The target was a putative PIN family toxin component of a toxin-antitoxin system from Pseudomonadota, possibly a single domain of it.

Target sequence: MKAMLLDTNVLVAALSSARGASYALLQAVASARLRMVASPAVWLEYESVLKRDEIRALHGFSVDQVDAFLSALAVWVEPVILHYIWRPQLRDPGDEMVLEAAVNARVHALVTCNVRDFSMVAPRFSLAVKTPAQALAFLEDAL

Starting nanobody: EVQLVESGGGLVQAGGSLRLSCVASGITISTYAMAWYRQPPGNERDWVATIARGVTRYADSVKGRFTVSRDNAKNTLYLQMNSLEPEDTATYYCWDFMLKIWGQGTLVTVSS

Computed backbone of the complex, before any changes:
């Protein structure tokens, strides 16, 4: 079964529209057709970003609904154990935490709406970086 | 069109029990994560309980008194409410996280 790390922007997209690949990936996670991983740092970023006023305007959840969603997501998500530590490779600390979790979990893909944020560094770790559409196609081919 | 329909509300004496049902209608959909919320008169909706793949979680105010369960064959979510208190008086709603839809609500009134 494929394992993926979903960048926060993929969760925002999935919760903001039932159309598109981000929602389909989250459905696959919810139905145990896709393994999703997260580290504690990535998890804290999920909570922080999903609770921002401008982000809640996109997905329509109240703060309490975000908490309830994260409680459900915690049932689905596998924790990442960090074994490898390296010097920062990226300017954005949020992107660095995502890279760290993806490499440590040895995921089949890091999924993000912004592949450019990782394109220069991901080959150093033999890490596949995919858009939600590419990740969905990758998942469907392996079924 | 998919809808969630709550039922089973009514008037009950303090200390009594009720069982609420939430049924998806329109088409049969396998639901992966659902929640119960309640809205006391004149207040905001409060979270009551969540179920995701058989794992349940409860608000502190209802732990030990309320039990959420699901019958996948009937596409139905249940809320068993025991030892009801007047503070449990509210309109109860079910919520589906993937469909992002609410039910219509069912009123529970607990009298002293």
């Amino acid at each position: 079964m494929k394992a993926m790390l979903l960048d926060t922007n993929v969760l925002v997209a999935a919760l903001s529209s039932a159309r598109g690949a981000s929602y389909a990936l989250l459905q696959a996670v919810a139905s145990a057709r896709l393994r999703m991983v997260a580290s504690p740092a990535v998890w804290l970023e999920y909570e922080s970003v999903l609770k921002r006023d401008e982000i809640r305007a996109l997905h329509g959840f109240s703060v309490d609904q975000v908490d309830a969603f994260l409680s459900a997501l915690a049932v689905w998500v596998e924790p990442v154990i960090l074994h490898y530590i390296w010097r920062p490779q990226l300017r954005d600390p949020g992107d660095e935490m995502v890279l760290e979790a993806a490499v440590n979990a040895r995921v089949h893909a890091l999924v993000t709406c912004n592949v450019r944020d990782f394109s220069m560094v991901a080959p150093r770790f033999s890490l596949a970086v995919k858009t939600p559409a590419q990740a969905l196609a990758f998942l469907e081919d392996a079924l | 069109e998919v809808q969630l329909v709550e039922s089973g509300g009514g008037l009950v004496q303090a200390g009594g029990s009720l069982r609420l049902s939430c049924v998806a209608s329109g088409i049969t959909i396998s639901t992966y994560a659902m929640a119960w919320y309640r809205q006391p008169p004149g207040n905001e909706r409060d979270w009551v309980a969540t179920i995701a793949r058989g794992v349940t979680r409860y608000a502190d105010s209802v732990k030990g008194r309320f039990t959420v369960s699901r019958d996948n064959a009937k596409n139905t979510l249940y809320l068993q409410m025991n030892s009801l208190e007047p503070e449990d008086t509210a309109t109860y709603y079910c919520w589906d996280f993937m469909l992002k839809i609410w039910g219509q609500g069912t009123l529970v009134t607990v009298s002293s």

The site was largely helical, with the target's Phe61 in a loop and its Ala68, Phe69, Ala72, Val75 and Trp76 forming a greasy stretch of helix. Numbering runs sequentially along each chain, without an antibody scheme. Every structure and outcome here was computed; nothing was measured. Each trial made swaps in the best nanobody so far, the incumbent.

## Trial 1

Tyr32 to Phe with Arg57 to Pro ranked lower than the start. Tyr32, in CDR1, had rested on the target's Ala30 and Ser31, and Arg57, in CDR2, on its Ser71. The variant had no reliable pose. Proline restricts the backbone and may have distorted CDR2, but the two effects could not be separated.

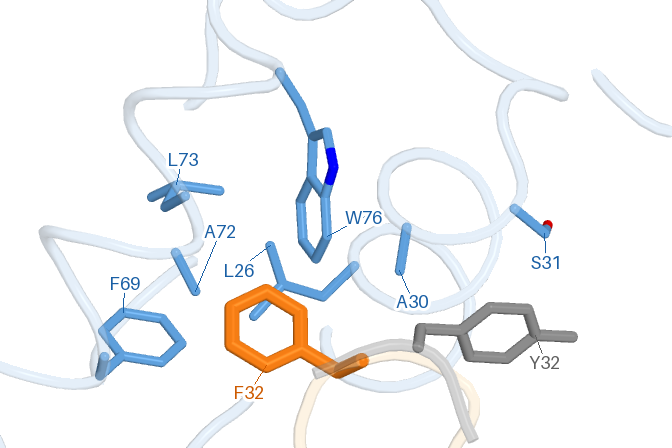
Tyr32 to Phe, old side chain gray and new orange, with target residues including Ala30, Ser31 and Trp76 in blue. Throughout, dashed lines are the polar contacts of just the one model drawn; some don't hold up in repeat predictions, and the text doesn't count them.

## Trial 2

Thr28 to Asp and Tyr32 to Glu weakened predicted binding. Position 28 made no lasting contact either way. Glu32 traded the ring's packing for a hydrogen bond to the target's Gln27. The binder's Thr31 and Leu99 gained contacts, but its Met98 lost a backbone hydrogen bond to the target's Tyr23. The gains apparently did not cover the losses.

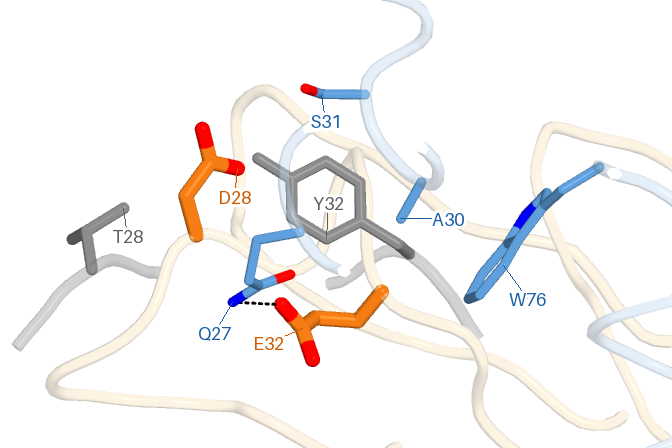
Tyr32 to Glu and Thr28 to Asp, with the target's Gln27, Ala30 and Ser31.

## Trial 3

With Arg57 to Ser and Lys100 to Arg, the design ranked far lower and could not be placed confidently. Lys100, in CDR3, had lain against the target's Phe61 and hydrogen-bonded to the backbone of its Leu15 and His59. Arginine's broader tip may not have fitted there, or serine may have fallen short of the target's Ser71.

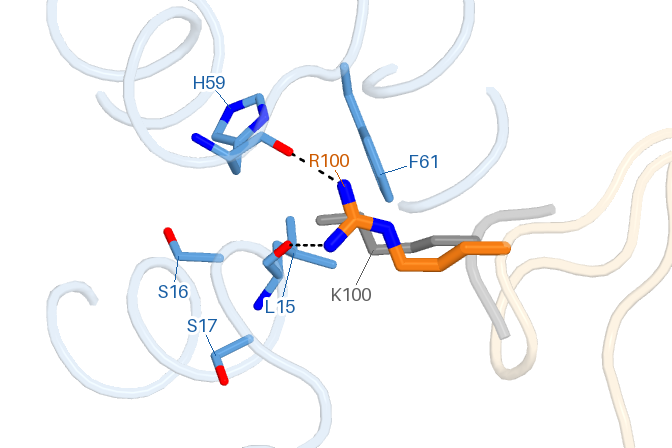
Lys100 to Arg, with the target's Leu15, His59 and Phe61.

## Trial 4

Predicted binding was far weaker after Arg57 to Tyr and Met98 to Gln. Met98 had packed on the target's Tyr23, Leu26 and Gln27, where a polar amide plausibly served less well, while tyrosine put a rigid ring in place of a flexible chain. No dependable pose emerged.

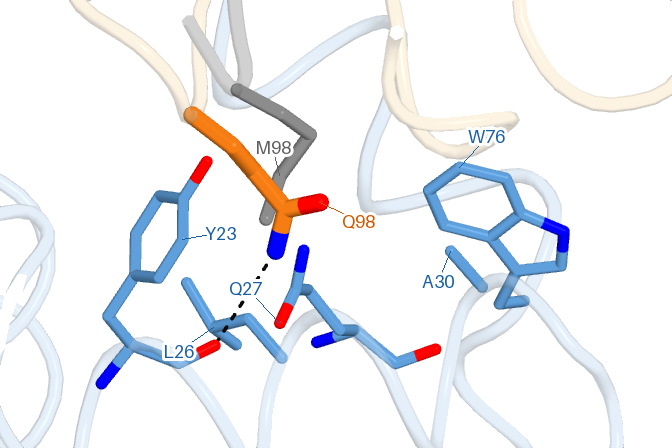
Met98 to Gln, with the target's Tyr23, Leu26 and Gln27.

## Trial 5

Tyr32 to Phe with Val55 to Ile ranked higher and became the incumbent. Phe32 kept the target's Ala30, left Ser31, and reached Phe69, Ala72, Leu73 and Trp76. Shedding the hydroxyl probably let the ring settle into this nonpolar hollow. Ile55, in CDR2, stayed on the target's Val75.

The binder's Arg57 gained a hydrogen bond to the target's Ser71, while its Ala33 and Arg53 lost, respectively, packing and hydrogen bonds. Neither swap was isolated, but Pro57 now looked the likelier problem in trial 1.

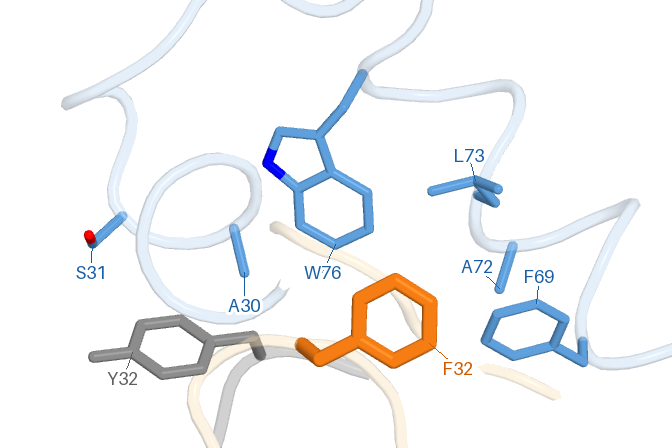
Tyr32 to Phe, with the target's Ala30, Phe69, Leu73 and Trp76.

## Trial 6

Phe32 to Lys and Ile55 to Thr ranked far below the new incumbent, with no credible pose. Both swaps made hydrophobic contacts more polar, offering a charge to the target's hollow and a hydroxyl to its Val75. Either could have been costly.

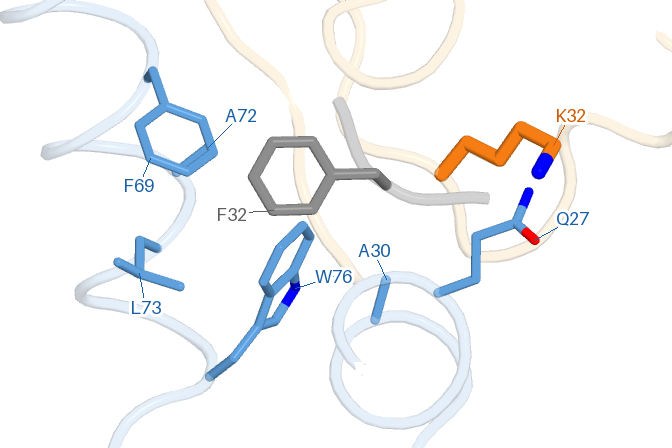
Phe32 to Lys, with the target's Phe69, Leu73 and Trp76.

## Trial 7

Thr50 to Ser and Arg57 to Gln strengthened predicted binding, and both were kept. In CDR2, Thr50 had only grazed the target's Ala68 and Ala72, and serine made no consistent contact. Gln57 packed on the target's Ser71 and hydrogen-bonded to its backbone, while the binder's Thr31 gained a bond to the backbone of the target's Ala30. Set beside proline, serine and tyrosine, this suggested that position 57 suited a long, flexible, polar side chain.

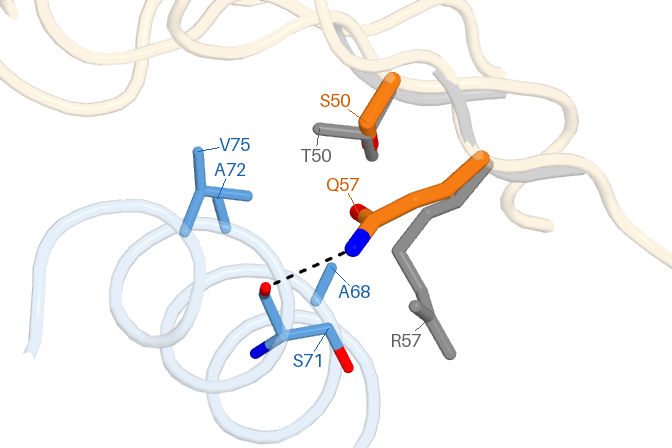
Arg57 to Gln and Thr50 to Ser, with the target's Ala68, Ser71 and Ala72.

## Trial 8

The pairing of Phe32 to Glu and Gly54 to Asp ranked far lower, leaving the pose uncertain. Glutamate removed the ring from the target's hollow. Gly54 had no regular contact, but may have given CDR2 needed flexibility; Glu32 had still allowed a pose in trial 2, in a different background.

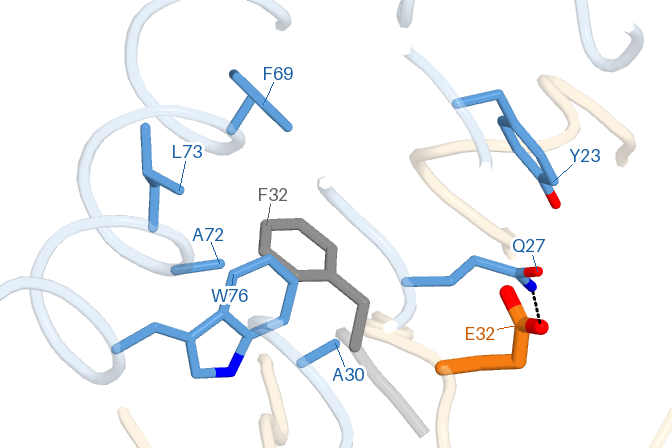
Phe32 to Glu, with the target's Gln27, Phe69 and Trp76.

## Trial 9

Ile55 to Leu with Phe97 to Tyr made predicted binding much weaker. Phe97, in CDR3, had nestled against the target's Phe61, Ala68 and Phe69, where an added hydroxyl might have lacked room or a partner. Leucine changed the branching beside the target's Val75. Without a trustworthy pose, either explanation remained open.

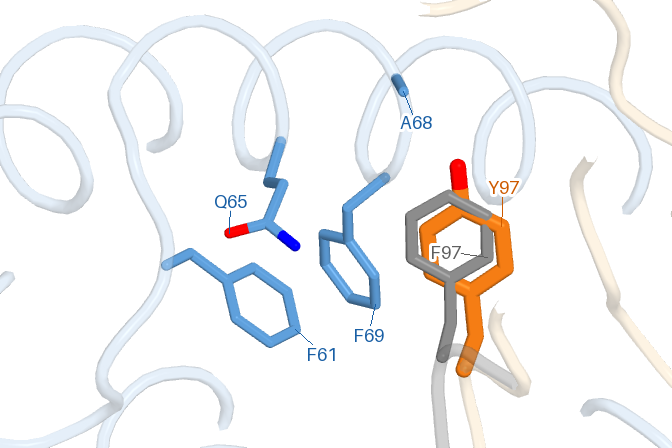
Phe97 to Tyr, overlaid on the earlier design's pose, with the target's Phe61, Ala68 and Phe69.

## Trial 10

Phe32 to Lys, this time with Ile55 to Val, ranked far lower. No convincing pose was found. Valine had packed on the target's Val75 in the starting design, so suspicion fell mainly on lysine, whose charge would be expensive to bury.

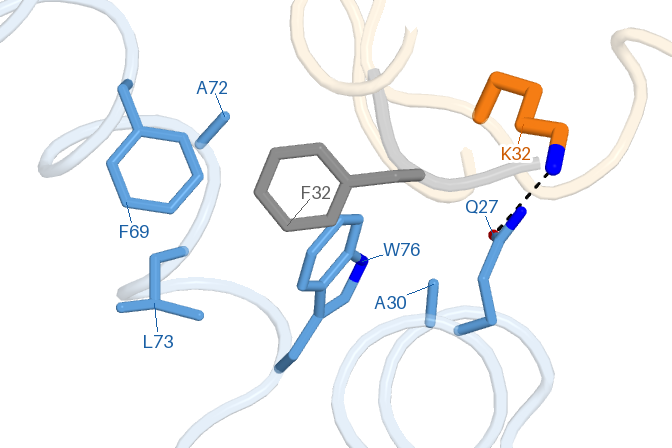
Phe32 to Lys, with the target's Ala30, Phe69 and Trp76.

## Trial 11

Predicted binding dropped sharply with Phe32 to Tyr and Trp95 to Tyr, and the pose was unresolved. The first swap restored the starting residue, which had not reached into the hollow. The second shrank the CDR3 ring lying on the target's Phe61. Both may have cost nonpolar packing.

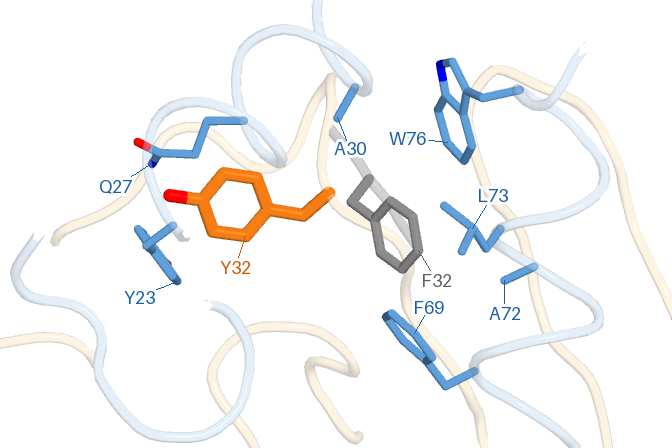
Phe32 to Tyr, overlaid on the earlier design's pose, with the target's Ala30, Phe69 and Trp76.

## Trial 12

Ala52 to Gly and Phe97 to Pro sent the design far down the ranking, without a reliable pose. Glycine removed a CDR2 methyl group that had touched the target's Ala72 and Val75. Proline took away the ring beside its Phe61 and Phe69, and may also have bent CDR3.

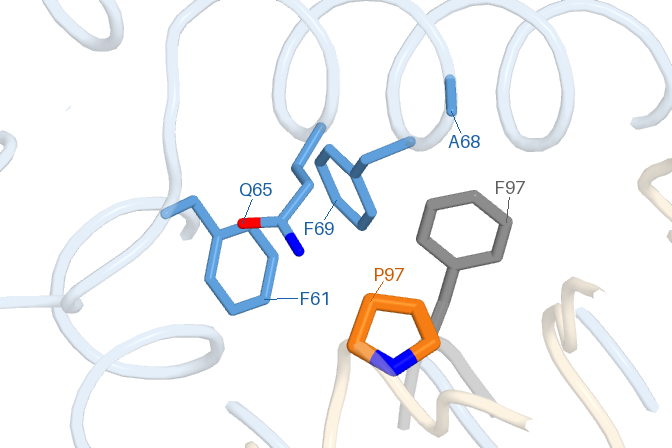
Phe97 to Pro, with the target's Phe61, Ala68 and Phe69.

## Trial 13

After Arg53 to Ala and Phe97 to Met, predicted binding was far weaker. Arg53, in CDR2, had lain across the target's Val75 and Trp76, probably beyond alanine's reach. Methionine kept position 97 greasy but lacked a flat ring. The variant could not be positioned with confidence.

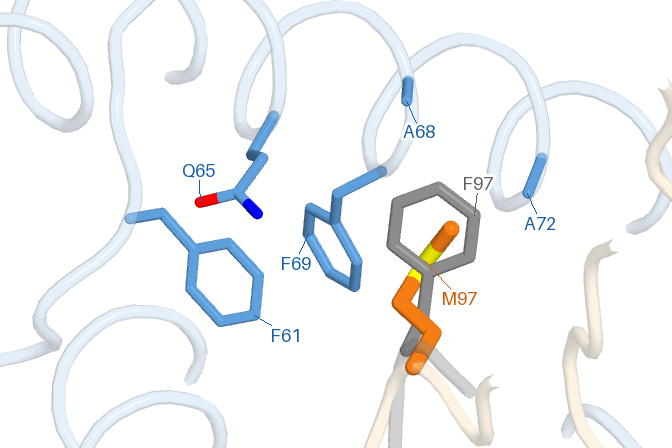
Phe97 to Met, with the target's Phe61, Ala68 and Phe69.

## Trial 14

Phe97 to Leu with Leu99 to Ile ranked much lower, again lacking a firm pose. Leu99, in CDR3, had merely brushed the target's Tyr23, making the lost ring the likelier cause. Hydrophobicity alone seemed insufficient at position 97.

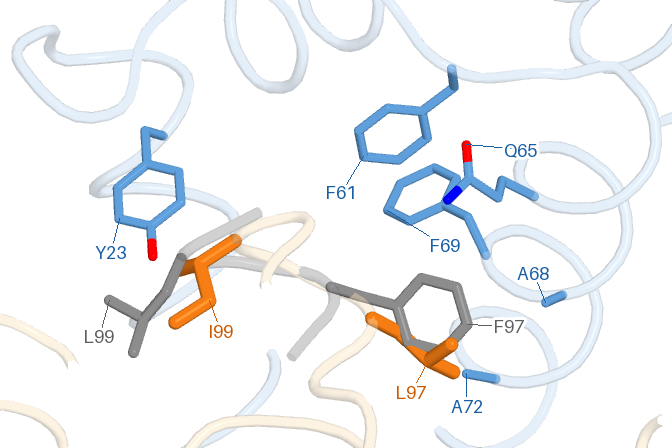
Phe97 to Leu and Leu99 to Ile, with the target's Tyr23, Phe61 and Phe69.

## Trial 15

Arg53 to Lys and Thr56 to Gly gave stronger predicted binding and a new incumbent. Lys53 packed on the target's Val75 and Trp76 as arginine had, and position 56 stayed clear of the target. These contacts did not explain the gain, though glycine may have relaxed CDR2.

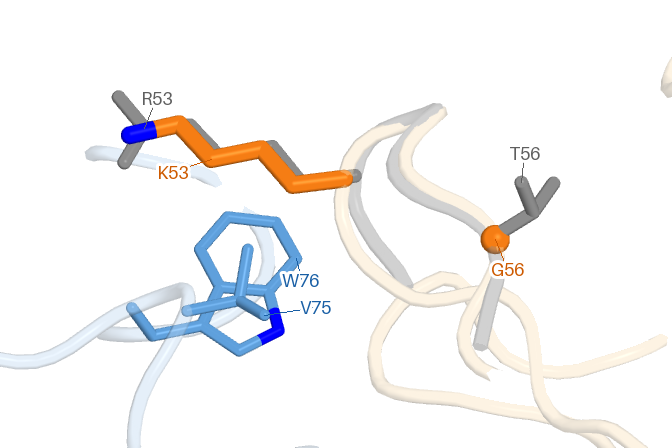
Arg53 to Lys and Thr56 to Gly, with the target's Val75 and Trp76.

## Trial 16

Phe32 to Tyr with Phe97 to Trp ranked far lower. Phe32 had occupied the hollow, by now with a backbone hydrogen bond to the target's Trp76, and Phe97 had remained against its Phe61, Ala68 and Phe69. Both replacements were larger and more polar, perhaps too much so, and no confident placement resulted.

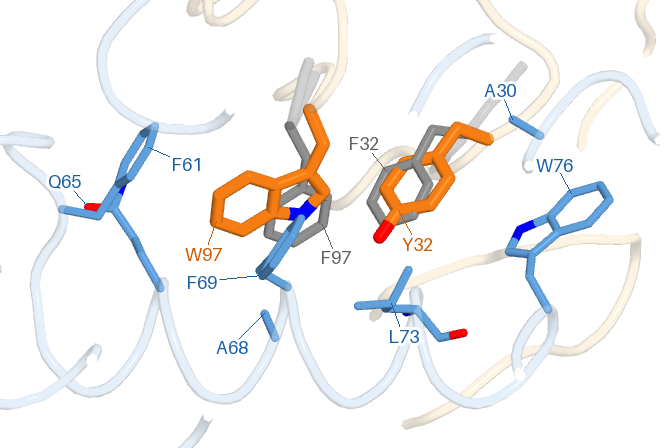
Phe32 to Tyr and Phe97 to Trp, with the target's Phe61, Phe69 and Trp76.

## What the target wanted

The best design came from trial 15 and carried Ser50, Gln57, Phe32, Ile55, Lys53 and Gly56. It ranked far higher than the start, with a confidently predicted interface.

Final nanobody: EVQLVESGGGLVQAGGSLRLSCVASGITISTFAMAWYRQPPGNERDWVASIAKGIGQYADSVKGRFTVSRDNAKNTLYLQMNSLEPEDTATYYCWDFMLKIWGQGTLVTVSS

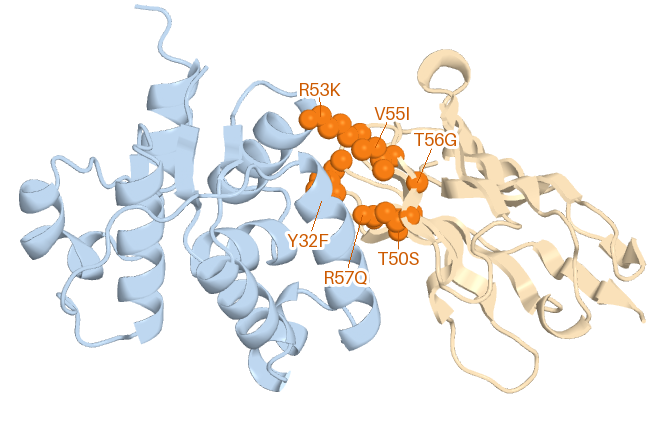
The final complex, target pale blue and binder pale orange, with side chains that differ from the start as orange spheres.

The predictions favored two binder phenylalanines: Phe32 among the target's Ala30, Phe69, Ala72, Leu73 and Trp76, and Phe97 against its Phe61, Ala68 and Phe69. In CDR3, they favored keeping Trp95 on the target's Phe61, Met98 on its Tyr23 and Leu26, and Lys100 bonded to its backbone. In CDR2, they favored small Ala52, long Lys53 and branched, nonpolar Ile55 around the target's Val75, with flexible, polar Gln57 at its Ser71.

They argued against charge or a hydroxyl at binder position 32, proline, serine or tyrosine at 57, and every replacement tried at 97. Because swaps always came in pairs, each single-position preference remained an inference.